User: What chemical problem does a binder face on the DUF3077 domain-containing protein from Pseudomonas?

Model: The site is largely helical, with greasy side chains and small glycines and alanines lying close to acidic and polar groups. A binder has to cover the nonpolar surface without burying polar groups unpartnered. All the structures and binding effects I describe come from computer prediction, with no laboratory measurement behind them.

User: Here are the sequences.

Target: MTTPSWNSLLPGHQSMKTMSADELGAVEQASGDYLAVLANGISGIGHMLACTASNSETGISSSAVTDIGWMLESLGVLISNLSDTRNSADFLLTEVKVGE

Starting binder, a 91-residue minibinder with two helices facing the target: DDDDDDDDDDDFKKELKRLLKKFKAKLKKRYKQDKQLKKAINKLKKEKDDDDENGEEIERIERPLERQLRNTQVVIAIFEAIINILLIFLN

A model of the two together, with the target as the first chain:
Amino acid sequence: MTTPSWNSLLPGHQSMKTMSADELGAVEQASGDYLAVLANGISGIGHMLACTASNSETGISSSAVTDIGWMLESLGVLISNLSDTRNSADFLLTEVKVGE
Amino acid sequence: DDDDDDDDDDDFKKELKRLLKKFKAKLKKRYKQDKQLKKAINKLKKEKDDDDENGEEIERIERPLERQLRNTQVVIAIFEAIINILLIFLN
């Protein structure tokens, strides 16, 4: 049994084949924007965790680190799915523009 | 690894090691994708040099692959950052 799947919440390749160029562009841009937000957020979290851990573990518990680890596990799946969705939208945009 | 024998940390570190292995596998997949995209892009650039008639069409196909390569590299950077976070608490 798996955790909730990001795949079911994001448009699939077959669904995107029916989208207009404007819709595909919106999917490509939104996916890229979310990846950038996640990249910056993870970098910031990493910086804060490195600062906290380098002094001592008095500022952060093992359970808090584990909770962050499980969040990163779920976000890792989301990042993979966002990347795939962005690439699919980009590819389909090329096909639509050629067909015009 | 062999110098850390703290019994209080066993379950905590086992879970972090599981996550580390998972993200290393994700990263390996993305490195393979990066290599495949670079190979495909280089092939198209060679075809563009050899085919004056279709140069613009080849460039149009190449452009989204360049964007996919950049997208793959962003994902690589994120997974490397996640691995570094996990290593903070394993070392």
């Amino acid at each position: 049994m798996t955790t909730p799947s990001w795949n079911s919440l994001l448009p699939g390749h077959q669904s995107m084949k029916t989208m207009s160029a404007d819709e595909l562009g919106a999917v490509e841009q939104a996916s890229g924007d979310y990846l950038a937000v996640l990249a910056n957020g993870i970098s910031g979290i990493g910086h804060m965790l490195a600062c906290t851990a380098s002094n001592s573990e008095t500022g952060i518990s093992s359970s808090a680190v584990t909770d962050i680890g499980w969040m990163l596990e779920s976000l890792g799946v989301l990042i993979s799915n966002l990347s795939d969705t962005r690439n699919s939208a980009d590819f389909l945009l090329t096909e639509v523009k050629v067909g015009e | 690894d062999d110098d850390d024998d703290d019994d209080d940390d066993d379950d905590f570190k086992k879970e972090l090691k599981r996550l580390l292995k998972k993200f290393k596998a994700k990263l390996k997949k993305r490195y393979k994708q990066d290599k495949q995209l670079k190979k495909a892009i280089n092939k198209l650039k060679k075809e563009k040099d050899d085919d004056d008639e279709n140069g613009e069409e080849i460039e149009r196909i190449e452009r989204p692959l360049e964007r996919q390569l950049r997208n793959t590299q962003v994902v690589i950077a994120i997974f490397e950052a996640i691995i570094n976070i996990l290593l903070i608490f394993l070392n």

Each mutant is compared with the parent, the best binder up to that point. What affinity change is expected for F89L?

Model: A predicted decrease. F89, near the end of the binder's second helix, packs against target L49, A53, I60 and V65. Leucine reaches only target V65 and I68, so it probably fills this hydrophobic patch less well. The binder's E15 also loses its hydrogen bond to target W70.

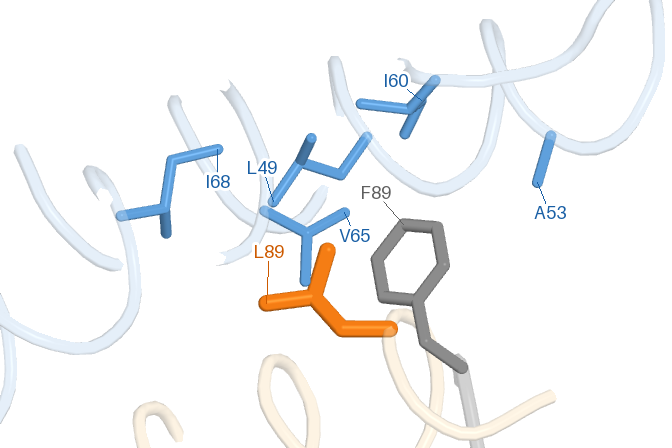
Binder F89L beside target L49, A53, I60, V65 and I68, with the old side chain gray, the new one orange and target residues blue. Throughout, dashed lines are the polar contacts of just the one model drawn; the text follows the consensus of the predictions, so the two can differ.

User: Does the R60I mutant bind more tightly than the parent?

Model: No, predicted binding is essentially unchanged. The second-helix arginine only grazes target T94 and V98, and isoleucine grazes V98 alone, so there seems little at stake. The parent stays.

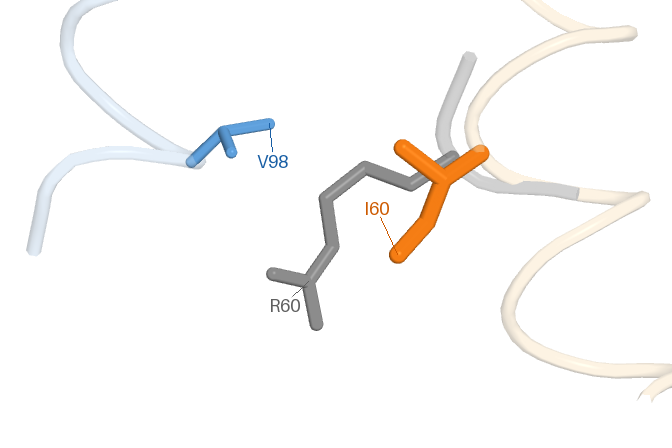
Binder R60I near target V98.

User: Does K13R+R30F+P64G lose or gain affinity?

Model: It is predicted to lose affinity. In the first helix, position 13 has no lasting contact either way, while F30 trades arginine's hydrogen bond to target S80 for packing. In the second, G64 gives up proline's contact with target T94, and N71 loses its hydrogen bonds to target S83. The lost polar pairing may matter, but no single mutation can be blamed.

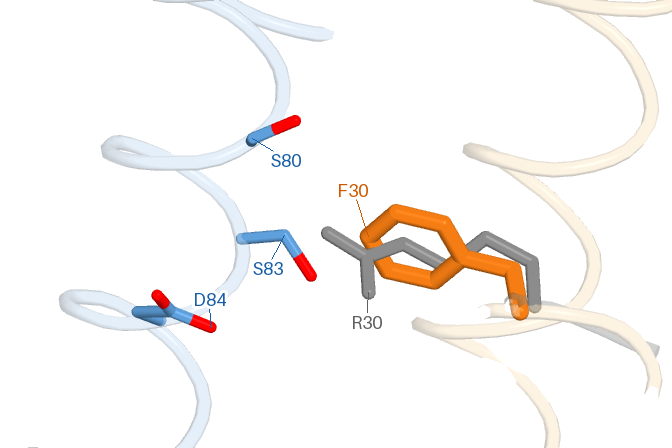
Binder R30F with target S80, S83 and D84.

User: How does R18Y+P64G+Q68R alter recognition of the target?

Model: Recognition improves in the prediction, and this mutant becomes the parent. Y18 exchanges a salt bridge to target E73 for packing on W70, while the binder's K26 picks up a bridge to E73. G64 leaves target T94 and just brushes D90, and R68 packs on target N87 as glutamine did. Aromatic contact with the tryptophan is a plausible benefit, though the three mutations share the credit.

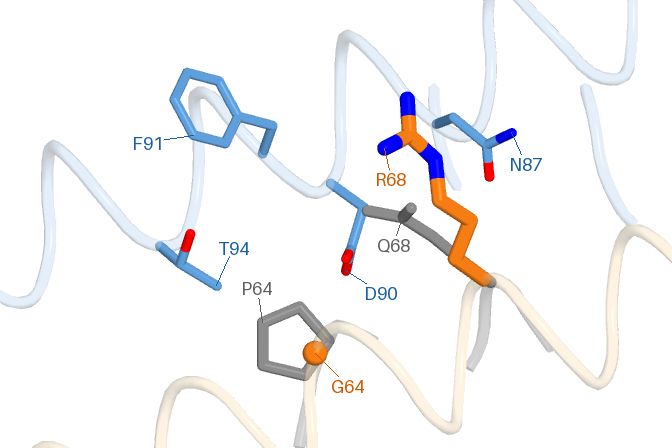
Binder Q68R and P64G with target N87, D90, F91 and T94.

User: Does F23L+F79L+I85F leave affinity intact?

Model: No, predicted affinity drops sharply, and the model finds no reliable way to dock the mutant. In the parent, F23 lies against target L72, E73 and G76, F79 against G76 and I79, and I85 against G46 and L72. Shrinking two rings while enlarging a side chain that faces a glycine could spoil the fit in several places.

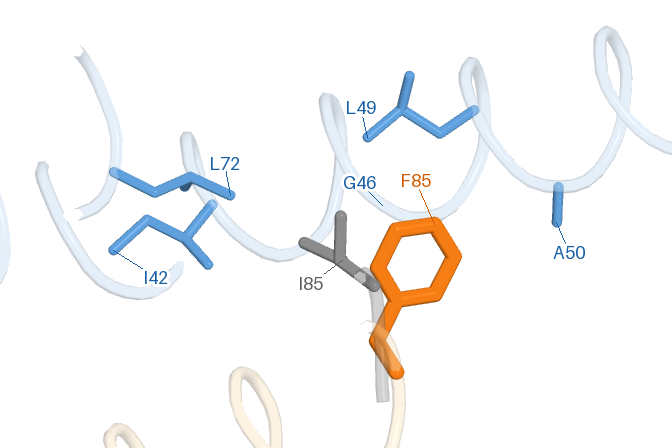
Binder I85F with target I42, G46, L49, A50 and L72.

User: What change is expected for K26R+A81L?

Model: An increase in predicted affinity, so both mutations are carried forward. R26, in the first helix, keeps lysine's salt bridge to target E73. In the second helix, alanine scarcely reached target I42, whereas L81 packs on I42 and S43. Filling that space may outweigh the packing lost at binder E15 and I85, although neither mutation is tested alone.

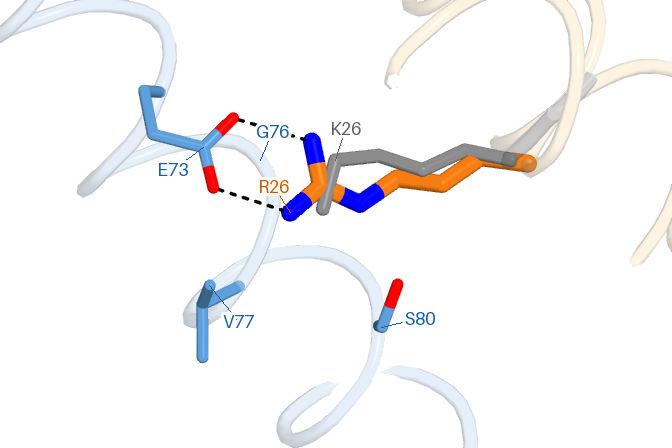
Binder K26R with target E73, G76, V77 and S80.

User: Does R60P+F79L+L81V bind more tightly?

Model: No, predicted binding is much weaker. P60 loses contact with target V98, L79 no longer holds target I79, and V81 keeps target I42 but not S43. Smaller side chains probably leave gaps, and proline may also disturb the second helix.

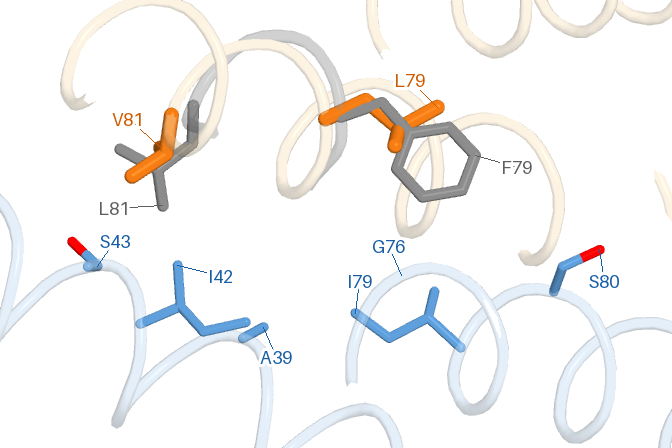
Binder L81V and F79L with target A39, I42, S43, G76, I79 and S80.

User: Is affinity lost or gained with L19T+F79H?

Model: A great deal is lost in the prediction, and no dependable complex emerges. The parent's L19 rests on target G69, W70 and E73, and its F79 on target I79. Both replacements put polar atoms where nonpolar side chains packed, which may be costly at either position.

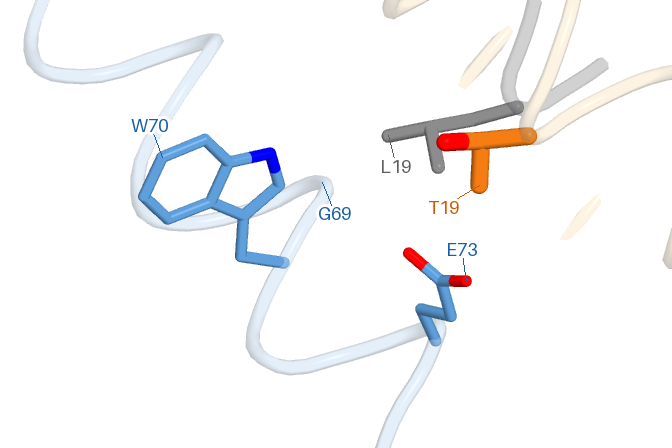
Binder L19T with target G69, W70 and E73.

User: What does R60K do to recognition?

Model: Predicted recognition is unchanged, and the parent stays. Arginine packs on target V98 in this parent, and lysine only skims it. As with isoleucine earlier, this peripheral contact seems to count for little.

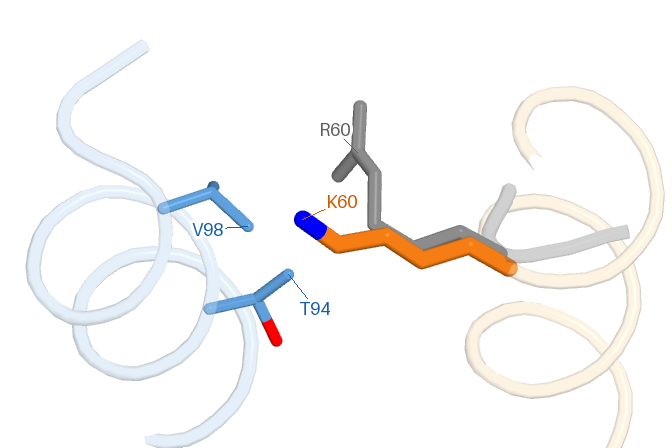
Binder R60K near target T94 and V98.

User: Does affinity survive R30M+I78L intact?

Model: No, predicted affinity falls. Methionine gives up the arginine's faint contact with target S80 and D84, while L78 packs on target A39 and I79 just as isoleucine did. The contacts explain little here. Losing a positive charge near D84 or changing the branching at binder position 78 could each contribute.

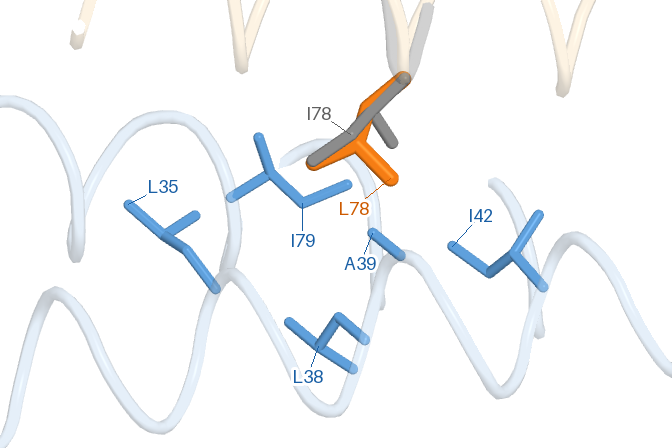
Binder I78L with target L35, L38, A39, I42 and I79.

User: What is the expected change for R68N+F89H?

Model: A predicted decrease. N68 packs on target N87, which arginine only brushes in this parent, but H89 retains just V65 from the target patch that phenylalanine covered. The binder's N71 also shifts its hydrogen bonds from target S83 to R86 and D90. A smaller, polar ring probably suits the patch poorly, though the second mutation clouds that reading.

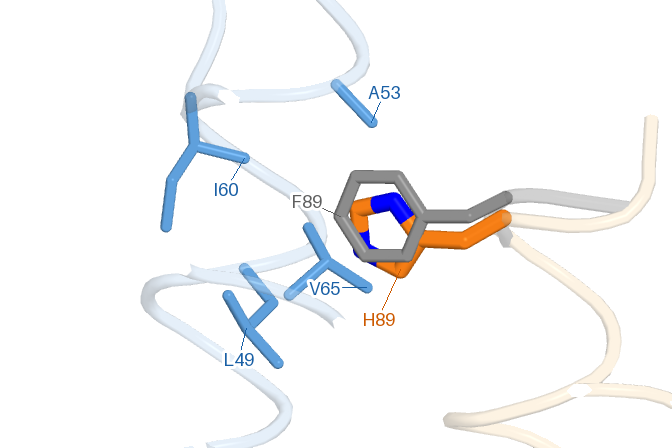
Binder F89H with target L49, A53, I60 and V65.

User: Is binding any tighter with F23N+R67M+F79T?

Model: No, it is predicted to be far weaker, with no trustworthy binding arrangement. The mutations remove the ring lying on target L72, E73 and G76, the arginine that pairs with target D90, and the ring on target I79. Any of these losses could matter.

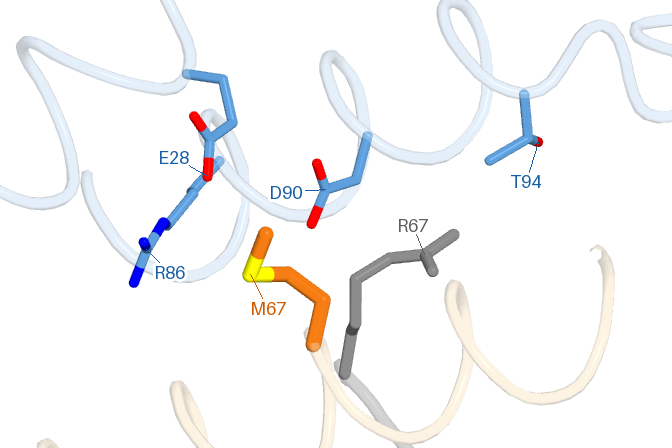
Binder R67M with target E28, R86, D90 and T94.

User: Does F23N on its own lose or gain affinity?

Model: It loses heavily in the prediction. Asparagine hardly reaches target E73 and leaves L72 and G76, and binder I82 also loses target L72, although binder I85 picks it up. Glycine has no side chain, so a broad ring can lie close against the target helix there, which a short amide presumably cannot match. This mutation alone could account for much of the previous mutant's loss.

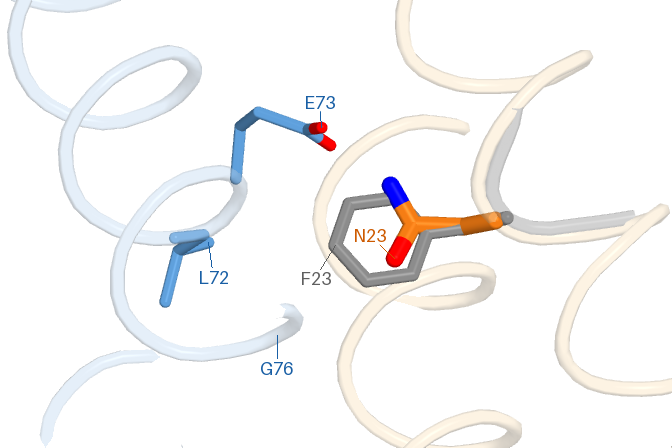
Binder F23N with target L72, E73 and G76.

User: How does L37Y affect recognition?

Model: Predicted recognition improves, and L37Y joins the parent. This first-helix leucine had no lasting target contact, and tyrosine only grazes target N87. The clearer changes are on the second helix, where R68 gains a salt bridge to target D90 and packing on F91, and N71 gains a hydrogen bond to target R86. The tyrosine may act indirectly by helping to position these residues.

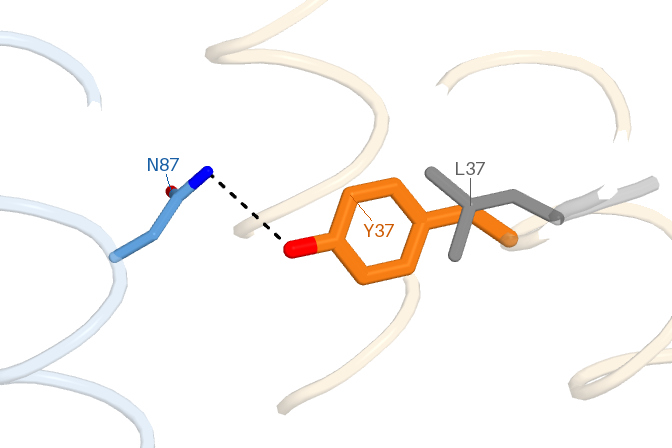
Binder L37Y near target N87.

User: Does L19F+R68Q+F79Q leave affinity intact?

Model: No, predicted affinity drops steeply. F19 keeps leucine's contacts with target G69, W70 and E73, though binder E15 loses its hydrogen bond to W70. Q68 hydrogen-bonds to the backbone of target N87 but gives up D90 and F91. Q79 leaves target I79 and just brushes S80. The lost salt bridge and nonpolar packing are the likeliest causes.

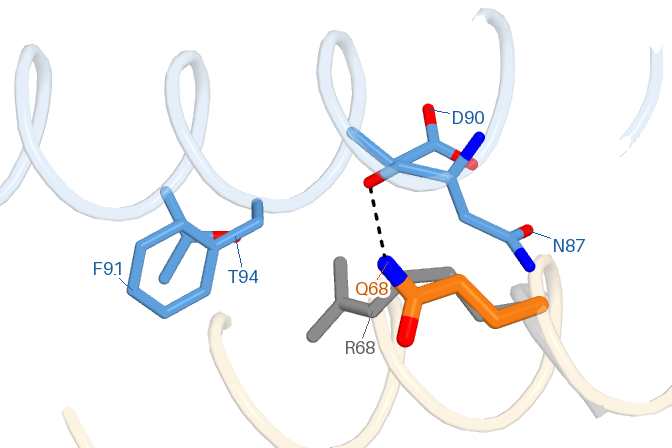
Binder R68Q with target N87, D90, F91 and T94.

User: What is expected from F89L in the current parent?

Model: A predicted decrease, as before. Leucine now reaches target L49 and V65 but misses A53 and I60, while binder R26 and R68 lose some packing. The same result in two backgrounds suggests that this patch favors the breadth of phenylalanine.

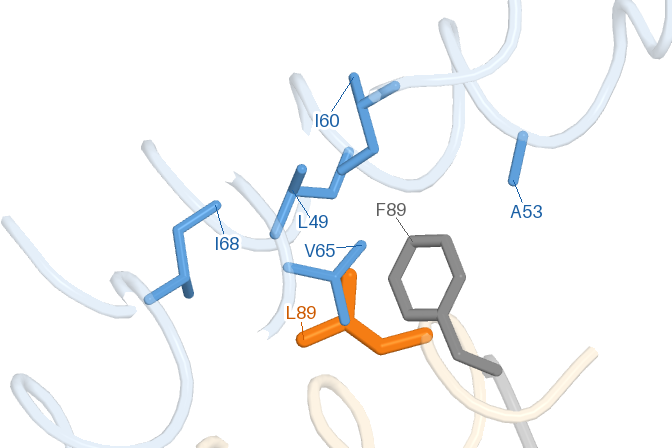
Binder F89L with target L49, A53, I60, V65 and I68.

User: Does K22H+R26V+I61H bind more tightly than the parent?

Model: No, modelled binding is much weaker. H22 still packs on target E73 but forms no salt bridge, and V26 loses both E73 and G76, only grazing S80. Binder position 61 stays clear of the target, while F23 slips off target G76. Stripping both positive partners from E73 is a plausible cause.

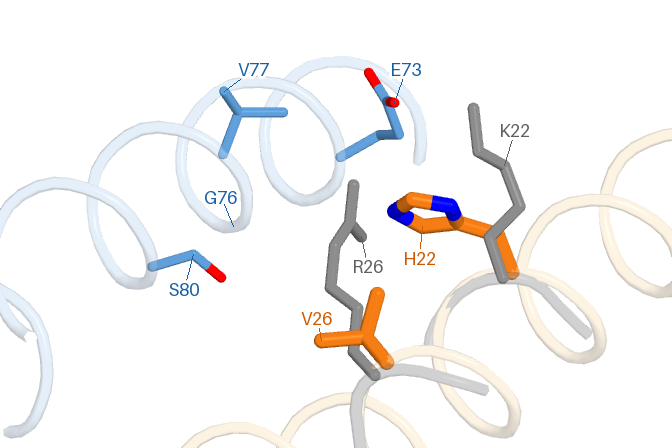
Binder R26V and K22H with target E73, G76, V77 and S80.

User: Does E57V+R68W+N71L gain or lose affinity?

Model: It is predicted to lose a great deal, and the model cannot place it with confidence. The parent's E57 makes no lasting contact, but R68 engages target N87, D90 and F91, and N71 hydrogen-bonds to target S83, R86 and N87. Tryptophan has no charge for the salt bridge and leucine's side chain cannot hydrogen-bond, so this polar region is probably left short of partners.

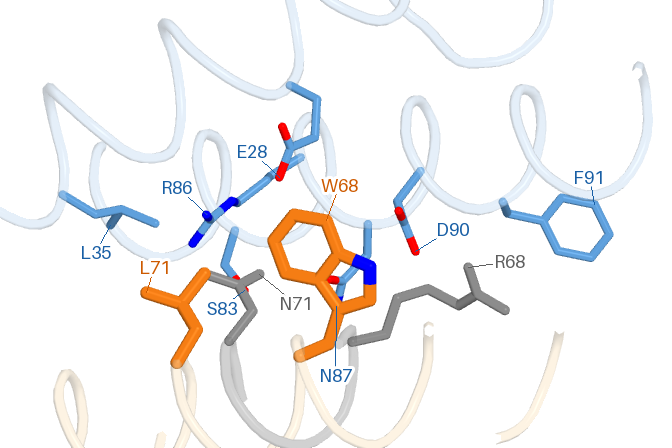
Binder R68W and N71L, laid onto the parent's pose, with target E28, L35, S83, R86, N87, D90 and F91.

User: How does L19V alter recognition?

Model: Predicted recognition is about the same, so the parent keeps leucine. Valine holds target E73 but loses G69 and W70, and binder K22 loses its salt bridge to E73. These losses seem tolerable, perhaps because R26 still pairs with E73. This also casts more suspicion on F79H in L19T+F79H, although threonine is more polar than valine.

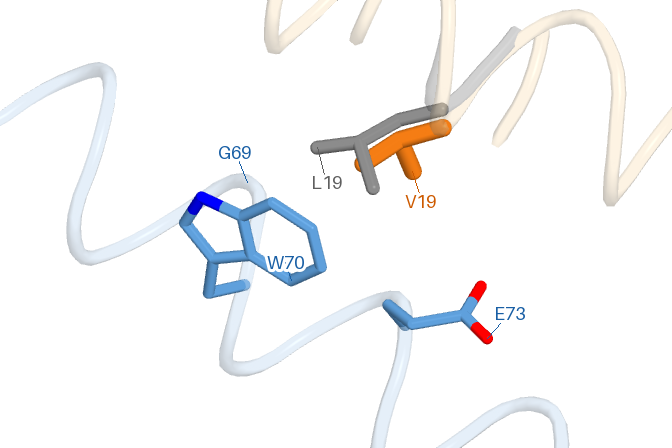
Binder L19V with target G69, W70 and E73.

User: Which design is best overall?

Model: The one carrying R18Y+K26R+L37Y+P64G+Q68R+A81L. It is predicted to bind far better than the starting binder, and its modelled interface is confident.

Final sequence: DDDDDDDDDDDFKKELKYLLKKFKARLKKRYKQDKQYKKAINKLKKEKDDDDENGEEIERIERGLERRLRNTQVVIAIFELIINILLIFLN

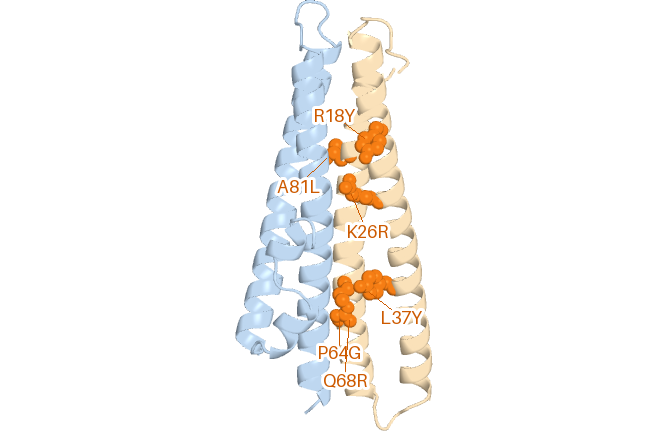
The whole final complex, with the target pale blue, the binder pale orange and side chains that differ from the start shown as orange spheres.

User: What does this target want from a binder?

Model: The predictions favor broad nonpolar packing with well-placed polar partners. Single mutations support phenylalanine at binder position 23, over target L72 and G76, and at 89, over target L49, A53, I60 and V65. They also support tyrosine at 37, whose benefit looks indirect.

Combined mutations point, less directly, to binder F79 on target I79, L81 on target I42 and S43, and Y18 on target W70. Every mutant replacing F79 fares far worse, but each has other changes too. Binder I78, I82, I85 and I88 complete the nonpolar face.

On the polar side, the predictions favor positive side chains at binder 22 and 26 for target E73, at 30 for target D84, and at 67 and 68 for target D90. Binder N71 supplies hydrogen bonds to target S83, R86 and N87. Binder position 60 accepts isoleucine or lysine, and 19 accepts valine. The predictions disfavor shrinking the phenylalanines, making them polar, or depriving the target's acidic and hydrogen-bonding groups of their partners.